Researcher: An aspartate in a loop sits amid the site on our target, a DUF2007 domain-containing protein from Bacteroidota.

The target sequence is: MTETWEVIYSTPLPHRAELAKALLLEHDISAVVINKQSSSYPTIGWGKSEVHVLAQDAILAKVILENEATFS

The starting nanobody is: EVQLVESGGGLVQAGGSLRLSCAASGFTVGDVRMGWYRQAPGKQRVVVASISTRGRTVYPDSVKGRFTISRDNAKNTVYLQMNSLKPEDTAVYYCAKASSGEIPGIDHWGQGTQVTVSS

Computed backbone of the complex, before any changes:
């Protein structure tokens, strides 16, 4: 079965992405933080840090984050 | 060989309770994340309960407060206590084993047990 990764949380604040990853790890869910910086100038948009999980873990990961007020 | 055998499903009236069991073999249930998923006809399989190796549990809002996952390491069995059942809980319920290795994700599923909730 081919495994694909999905973005389940995105934030302009890298530390919040790392906190989300740490919370998912406490639930035995593998997650990867990807930083996607805007290179466009003069972009009003900001860089984003994305939390990626396996597609089959995506619903569970979202539930875990939603259960924490910090990520709601 | 890893095996997961669900039991305890059946027909129940709304407001009733059922307890599902997942007898595991070929691994120790306490060593991996375990979960219960359900699939209604024509819908995707979705998580309804998860328990981590550390005992952390999580539930989606649709079942929170009504469903409880637990495990008995001595019997190598995972349970799902389902209370205050609703017709929308009608589905096939599957026990799931997360990977213990380097490849993450769910690596084994049981065959499922049918739960039907009548109004």
């Amino acid at each position: 079965m081919t495994e694909t990764w999905e973005v389940i949380y995105s934030t302009p604040l890298p530390h919040r992405a790392e906190l989300a990853k740490a919370l998912l790890l406490e639930h035995d869910i593998s997650a990867v933080v990807i930083n996607k910086q805007s290179s466009s100038y003069p972009t009003i948009g900001w860089g984003k840090s994305e939390v990626h999980v396996l597609a089959q873990d995506a619903i569970l990961a979202k539930v875990i984050l939603e259960n924490e007020a910090t990520f709601s | 060989e890893v095996q997961l055998v669900e039991s305890g499903g059946g027909l129940v009236q709304a407001g009733g309770s059922l307890r599902l069991s997942c007898a595991a073999s070929g691994f120790t249930v306490g060593d991996v994340r375990m979960g219960w998923y359900r699939q209604a006809p024509g819908k995707q399989r979705v998580v309804v309960a998860s328990i981590s190796t550390r005992g952390r549990t999580v539930y989606p809002d649709s079942v929170k407060g009504r469903f409880t996952i637990s495990r008995d390491n001595a019997k190598n069995t995972v349970y799902l206590q389902m209370n205050s059942l609703k017709p929308e809980d009608t589905a096939v319920y599957y026990c799931a084993k997360a990977s213990s290795g380097e490849i993450p994700g769910i690596d084994h599923w049981g065959q499922g047990t049918q739960v039907t909730v009548s109004s």

How do they meet?

Modeller: Every structure here is a prediction, and every outcome comes from scoring a modelled interface, with nothing measured. Numbering is sequential along each chain and follows no antibody scheme. That aspartate, target D28, hydrogen-bonds with binder R33 in CDR1 and T53 in CDR2. CDR2 also meets target E26 and H27 and, with the framework, covers a helix bearing target I59, L60, V63 and I64. CDR3 reaches target W5, S30, L54 and Q56.

Researcher: What happens with R33Q and S52R together?

Modeller: The variant scores far below the starting design. Binder R33 had a salt bridge to target D57 and a hydrogen bond to the D28 backbone, while binder S52 lay against target H27. No reliable pose emerges, and neither substitution can be blamed alone.

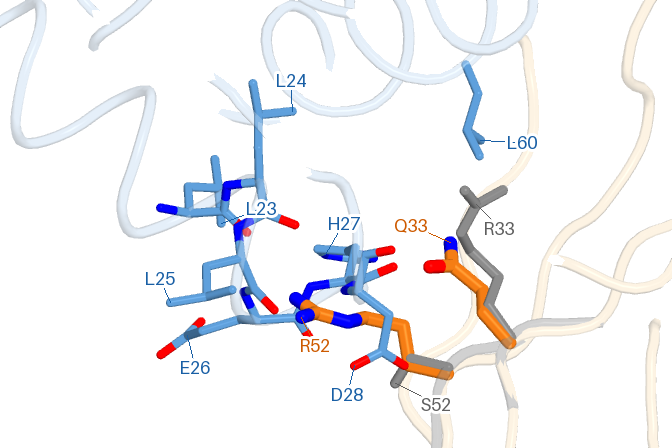
R33Q and S52R overlaid on the earlier pose near target H27 and D28, with old side chains gray, new ones orange and target residues blue. Dashes in these pictures mark polar contacts in a single prediction; the discussion ignores those that don't recur across predictions.

Researcher: And S50I with S52V, both in CDR2?

Modeller: Predicted binding is greatly reduced. The serines touched target L60 and H27, respectively. Branched side chains may crowd that space, but the model cannot place this variant with confidence.

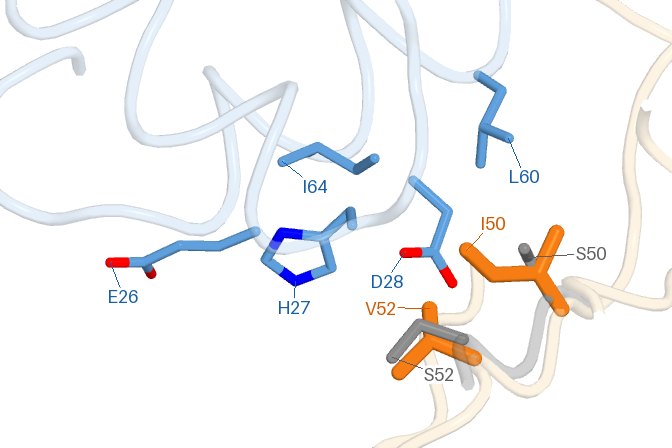
S50I and S52V near target H27, D28 and L60.

Researcher: What does R56Q do in CDR2?

Modeller: It is expected to hurt. Glutamine keeps arginine's contact with target H27 but loses its salt bridge to target E26. Binder I106 also loses its backbone hydrogen bond to target Q56, so the cause may not be local.

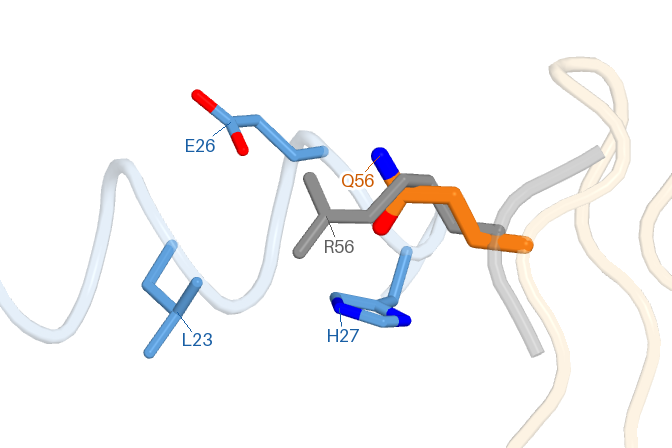
R56Q beside target E26 and H27.

Researcher: How about V58L, further along CDR2?

Modeller: Predicted affinity decreases. Valine rested against target V63 and I64, whereas leucine meets H27 and I64, and binder K64 loses its hydrogen bond to target N67. The longer side chain seems to fit the helix less well.

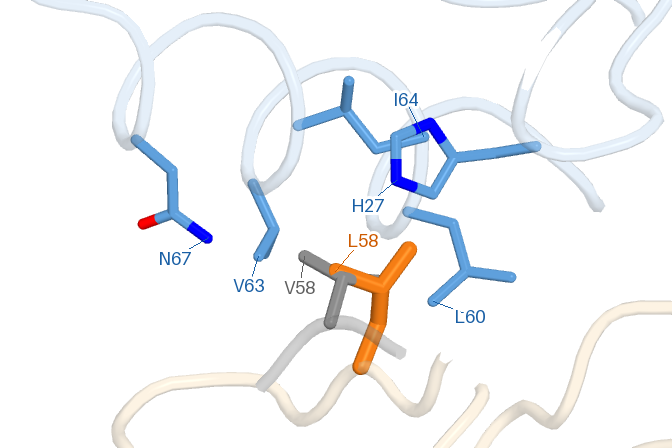
V58L among target H27, V63, I64 and N67.

Researcher: What about P104R in CDR3?

Modeller: Predicted affinity increases, making this the running best. Proline lay against target W5, S30 and L54. Arginine instead forms a salt bridge with target D28 and a backbone hydrogen bond to S30. Binder I103 takes over target W5 and L54, and the backbone of binder E102 bonds to target S30. Both the charge and a rearranged loop may contribute.

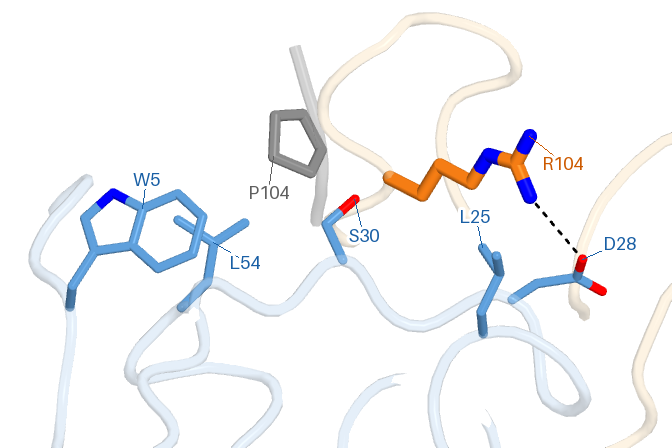
P104R with target W5, D28, S30 and L54.

Researcher: And G105K, next door?

Modeller: It scores above the running best and is carried forward. Glycine only grazed target L54, Q56 and D57, while lysine reaches target E3 to form a salt bridge. That apparently outweighs losing binder R104's salt bridge to target D28 and binder I103's contact with target L54.

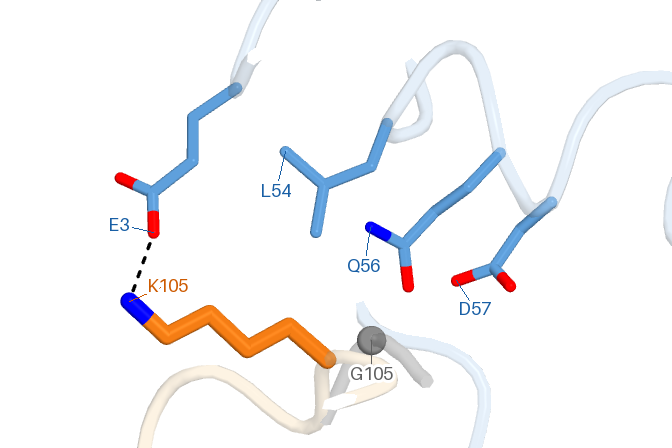
G105K near target E3, L54, Q56 and D57.

Researcher: What comes of pairing V58F with R104W?

Modeller: Predicted affinity decreases sharply. Binder V58 sat against target L60, V63 and I64, and binder R104 engaged target D28 and S30. The aromatic rings may be too bulky, but there is no trustworthy pose, and their effects cannot be separated.

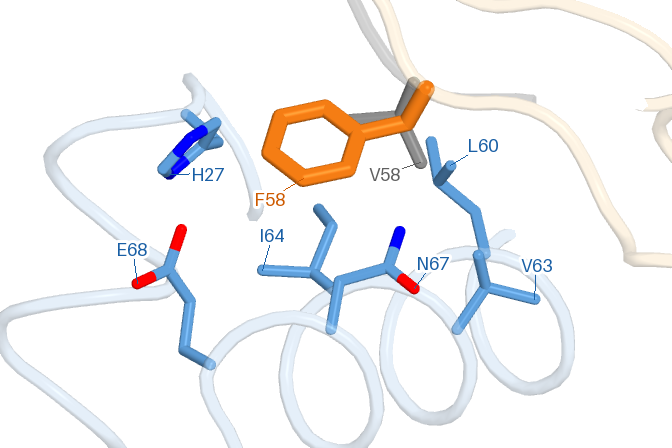
V58F beside target L60, V63 and I64.

Researcher: How do R33K and I103H fare together?

Modeller: Predicted binding is improved, and both join the running best. Lysine preserves arginine's bonds to target D57 and the D28 backbone, though it no longer touches I29. Histidine stays against target W5 and adds a backbone hydrogen bond to S30. Binder R104 regains its salt bridge to target D28 and now bonds to S30 through its side chain, while binder S50 and K64 let go of target L60 and N67. The credit belongs to the pair.

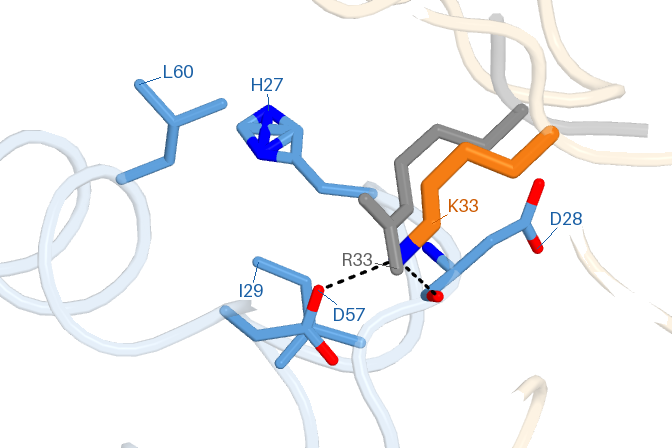
R33K among target D28, I29 and D57.

Researcher: What does T53E do in CDR2?

Modeller: It is expected to hurt badly. Threonine hydrogen-bonded to target D28 through both backbone and side chain. The variant has no dependable pose, but glutamate would plausibly repel that aspartate.

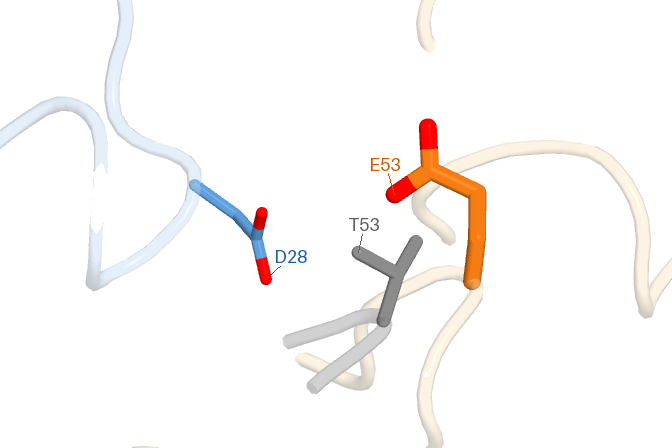
T53E beside target D28.

Researcher: And its neighbour, with S52H?

Modeller: That scores far below the running best. Serine nestled against target H27 and D28 and hydrogen-bonded to the E26 backbone. A ring probably cannot fit there, although its placement is uncertain.

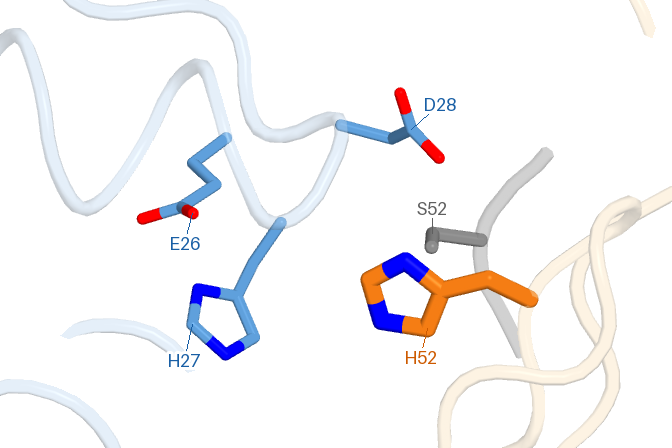
S52H near target E26, H27 and D28.

Researcher: What about S52R by itself?

Modeller: Predicted binding is again greatly reduced, with no convincing pose. Every larger replacement for binder S52, alone or paired, fares poorly, suggesting that the space beside target E26, H27 and D28 suits a small residue.

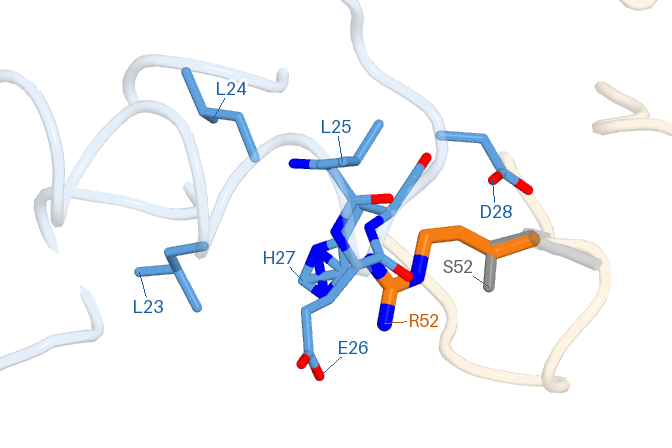
S52R overlaid on the earlier pose near target E26, H27 and D28.

Researcher: How does R56I compare?

Modeller: Predicted binding is essentially unchanged, so arginine stays. Isoleucine still touches target H27, but the salt bridge to target E26 goes, as does binder S52's bond to that residue's backbone. The bridge thus looks dispensable here, and its loss may not fully explain the earlier glutamine result.

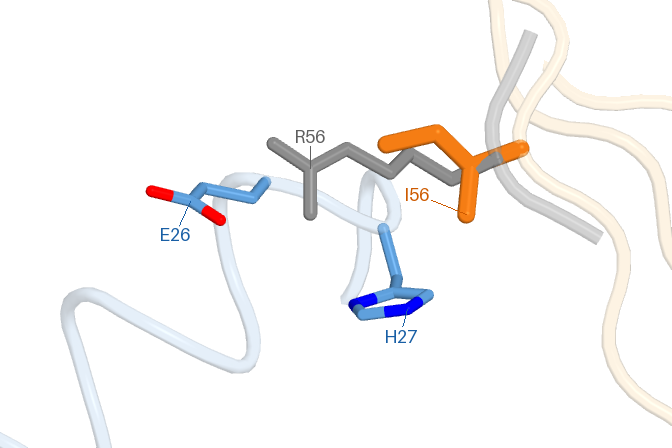
R56I beside target E26 and H27.

Researcher: What if R104P restores the proline?

Modeller: Predicted affinity decreases. Proline keeps a backbone hydrogen bond to target Q56 but gives up arginine's bonds to D28 and S30, and binder I106 loses its own bond to target Q56. New hydrogen bonds from binder H103 to target S30 and binder K64 to target N67 apparently do not compensate.

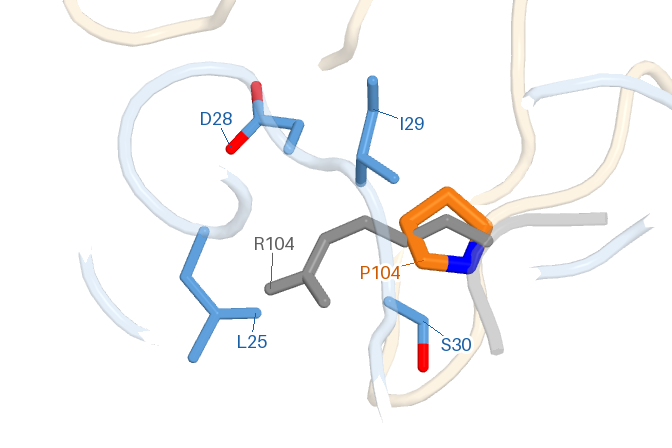
R104P near target D28, I29 and S30.

Researcher: And R54T in CDR2?

Modeller: It scores level with the running best and is not kept. Either side chain merely brushes target E26. Binder S52 loses its hydrogen bond to that residue's backbone, again at no evident cost.

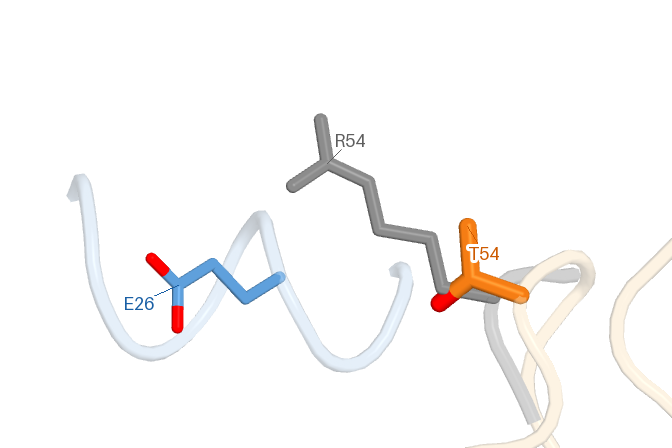
R54T beside target E26.

Researcher: What happens when K105G restores the glycine?

Modeller: Predicted affinity decreases steeply. In the running best, lysine only skims target E3, L54 and Q56, and glycine still skims the last two, so the contacts do not explain so large a drop. Longer-range attraction to target E3, or a floppier loop with glycine, might be involved.

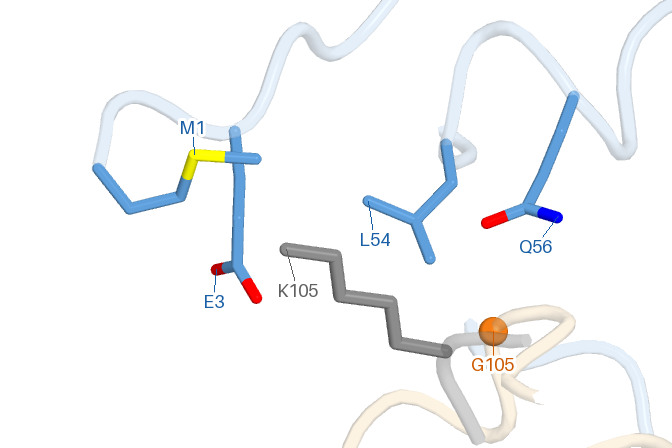
K105G near target E3, L54 and Q56.

Researcher: What does E102L do in CDR3?

Modeller: It is expected neither to help nor to hurt, and glutamate stays. The hydrogen bond to target S30 survives, presumably because it comes from the backbone, which leucine supplies equally well.

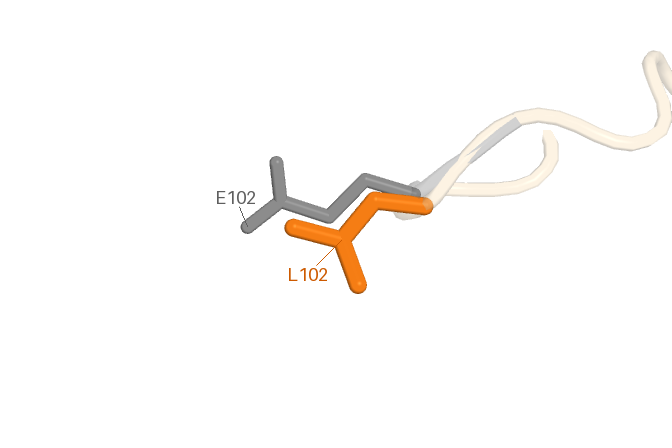
E102L, with no target residue close enough to draw.

Researcher: And I106W, in the same loop?

Modeller: Predicted affinity holds about steady, so isoleucine remains. Both residues lean on target Q56 and bond to it through their backbone. Binder Y37 gains a hydrogen bond to the target Q56 backbone without clear benefit.

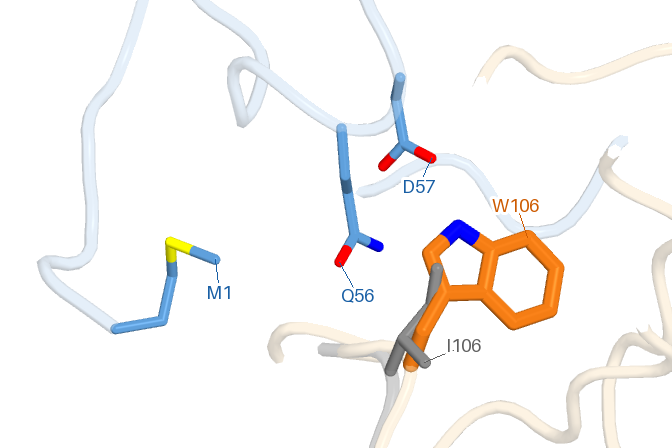
I106W near target M1, Q56 and D57.

Researcher: How does R104E fare?

Modeller: It scores far below the running best. Glutamate retains the hydrogen bonds to target S30 and Q56 but loses contact with D28, salt bridge included. Repulsion between the acids would explain why it costs more than proline.

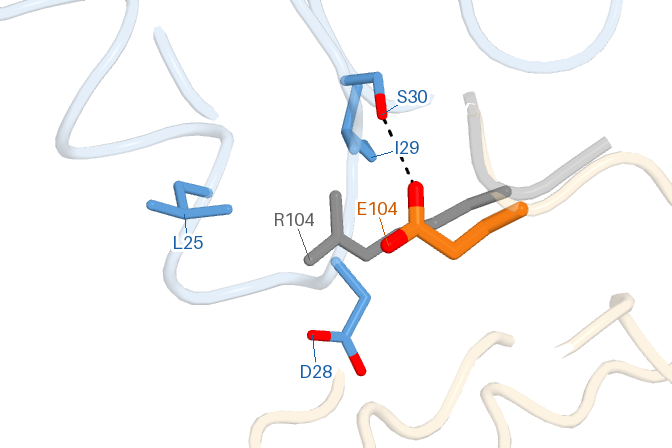
R104E near target D28 and S30.

Researcher: And R104K?

Modeller: Predicted binding is about the same, and arginine is retained. Lysine touches target D28 and keeps the backbone bond to target Q56, but lacks the salt bridge and the S30 hydrogen bond. Positive charge near the aspartate may matter more than those particular bonds.

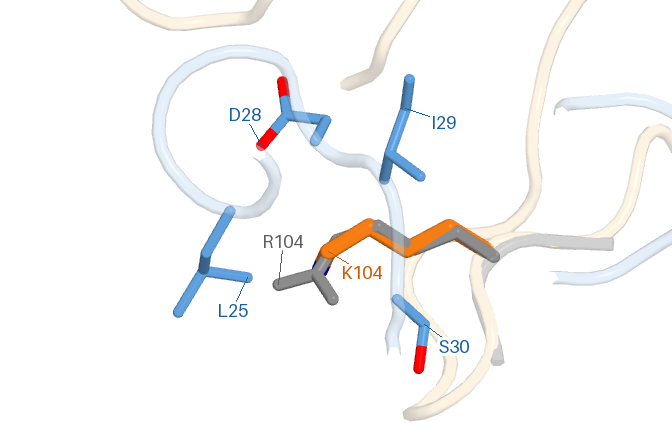
R104K near target D28 and S30.

Researcher: Which design comes out best overall?

Modeller: The one carrying R33K, I103H, P104R and G105K. It scores far above the start, and its interface is confidently predicted.

Its sequence is: EVQLVESGGGLVQAGGSLRLSCAASGFTVGDVKMGWYRQAPGKQRVVVASISTRGRTVYPDSVKGRFTISRDNAKNTVYLQMNSLKPEDTAVYYCAKASSGEHRKIDHWGQGTQVTVSS

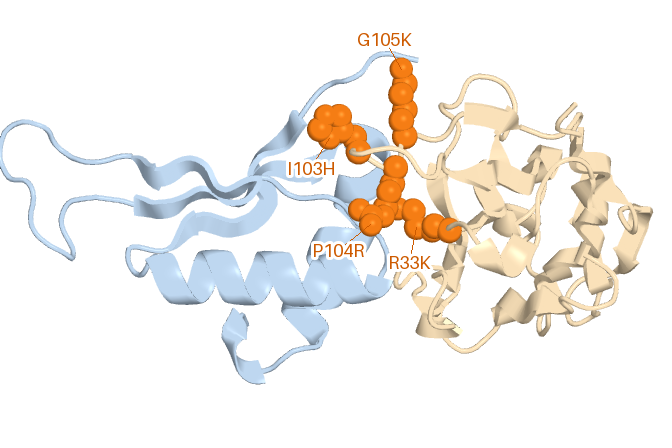
The final complex, with the target pale blue, the binder pale orange and side chains that differ from the start as orange spheres.

Researcher: So what does this target want from a binder?

Modeller: The predictions favor positive charge facing its acidic residues: binder K33 between target D28 and D57, arginine or lysine at binder 104 near target D28, and binder K105 toward target E3. In CDR2 they favor a small S52 and a T53 that hydrogen-bonds to target D28. Binder V47 and V58 give the target's hydrophobic helix compact partners, while binder H103 covers target W5 and the CDR3 backbone bonds to target S30 and Q56.

Binder positions 54, 102 and 106 tolerate the substitutions tried, and 56 accepts isoleucine, though glutamine scores lower in the starting design. The predictions argue against acids at binder 53 or 104, larger side chains at 52 or 58, proline at 104 and glycine at 105.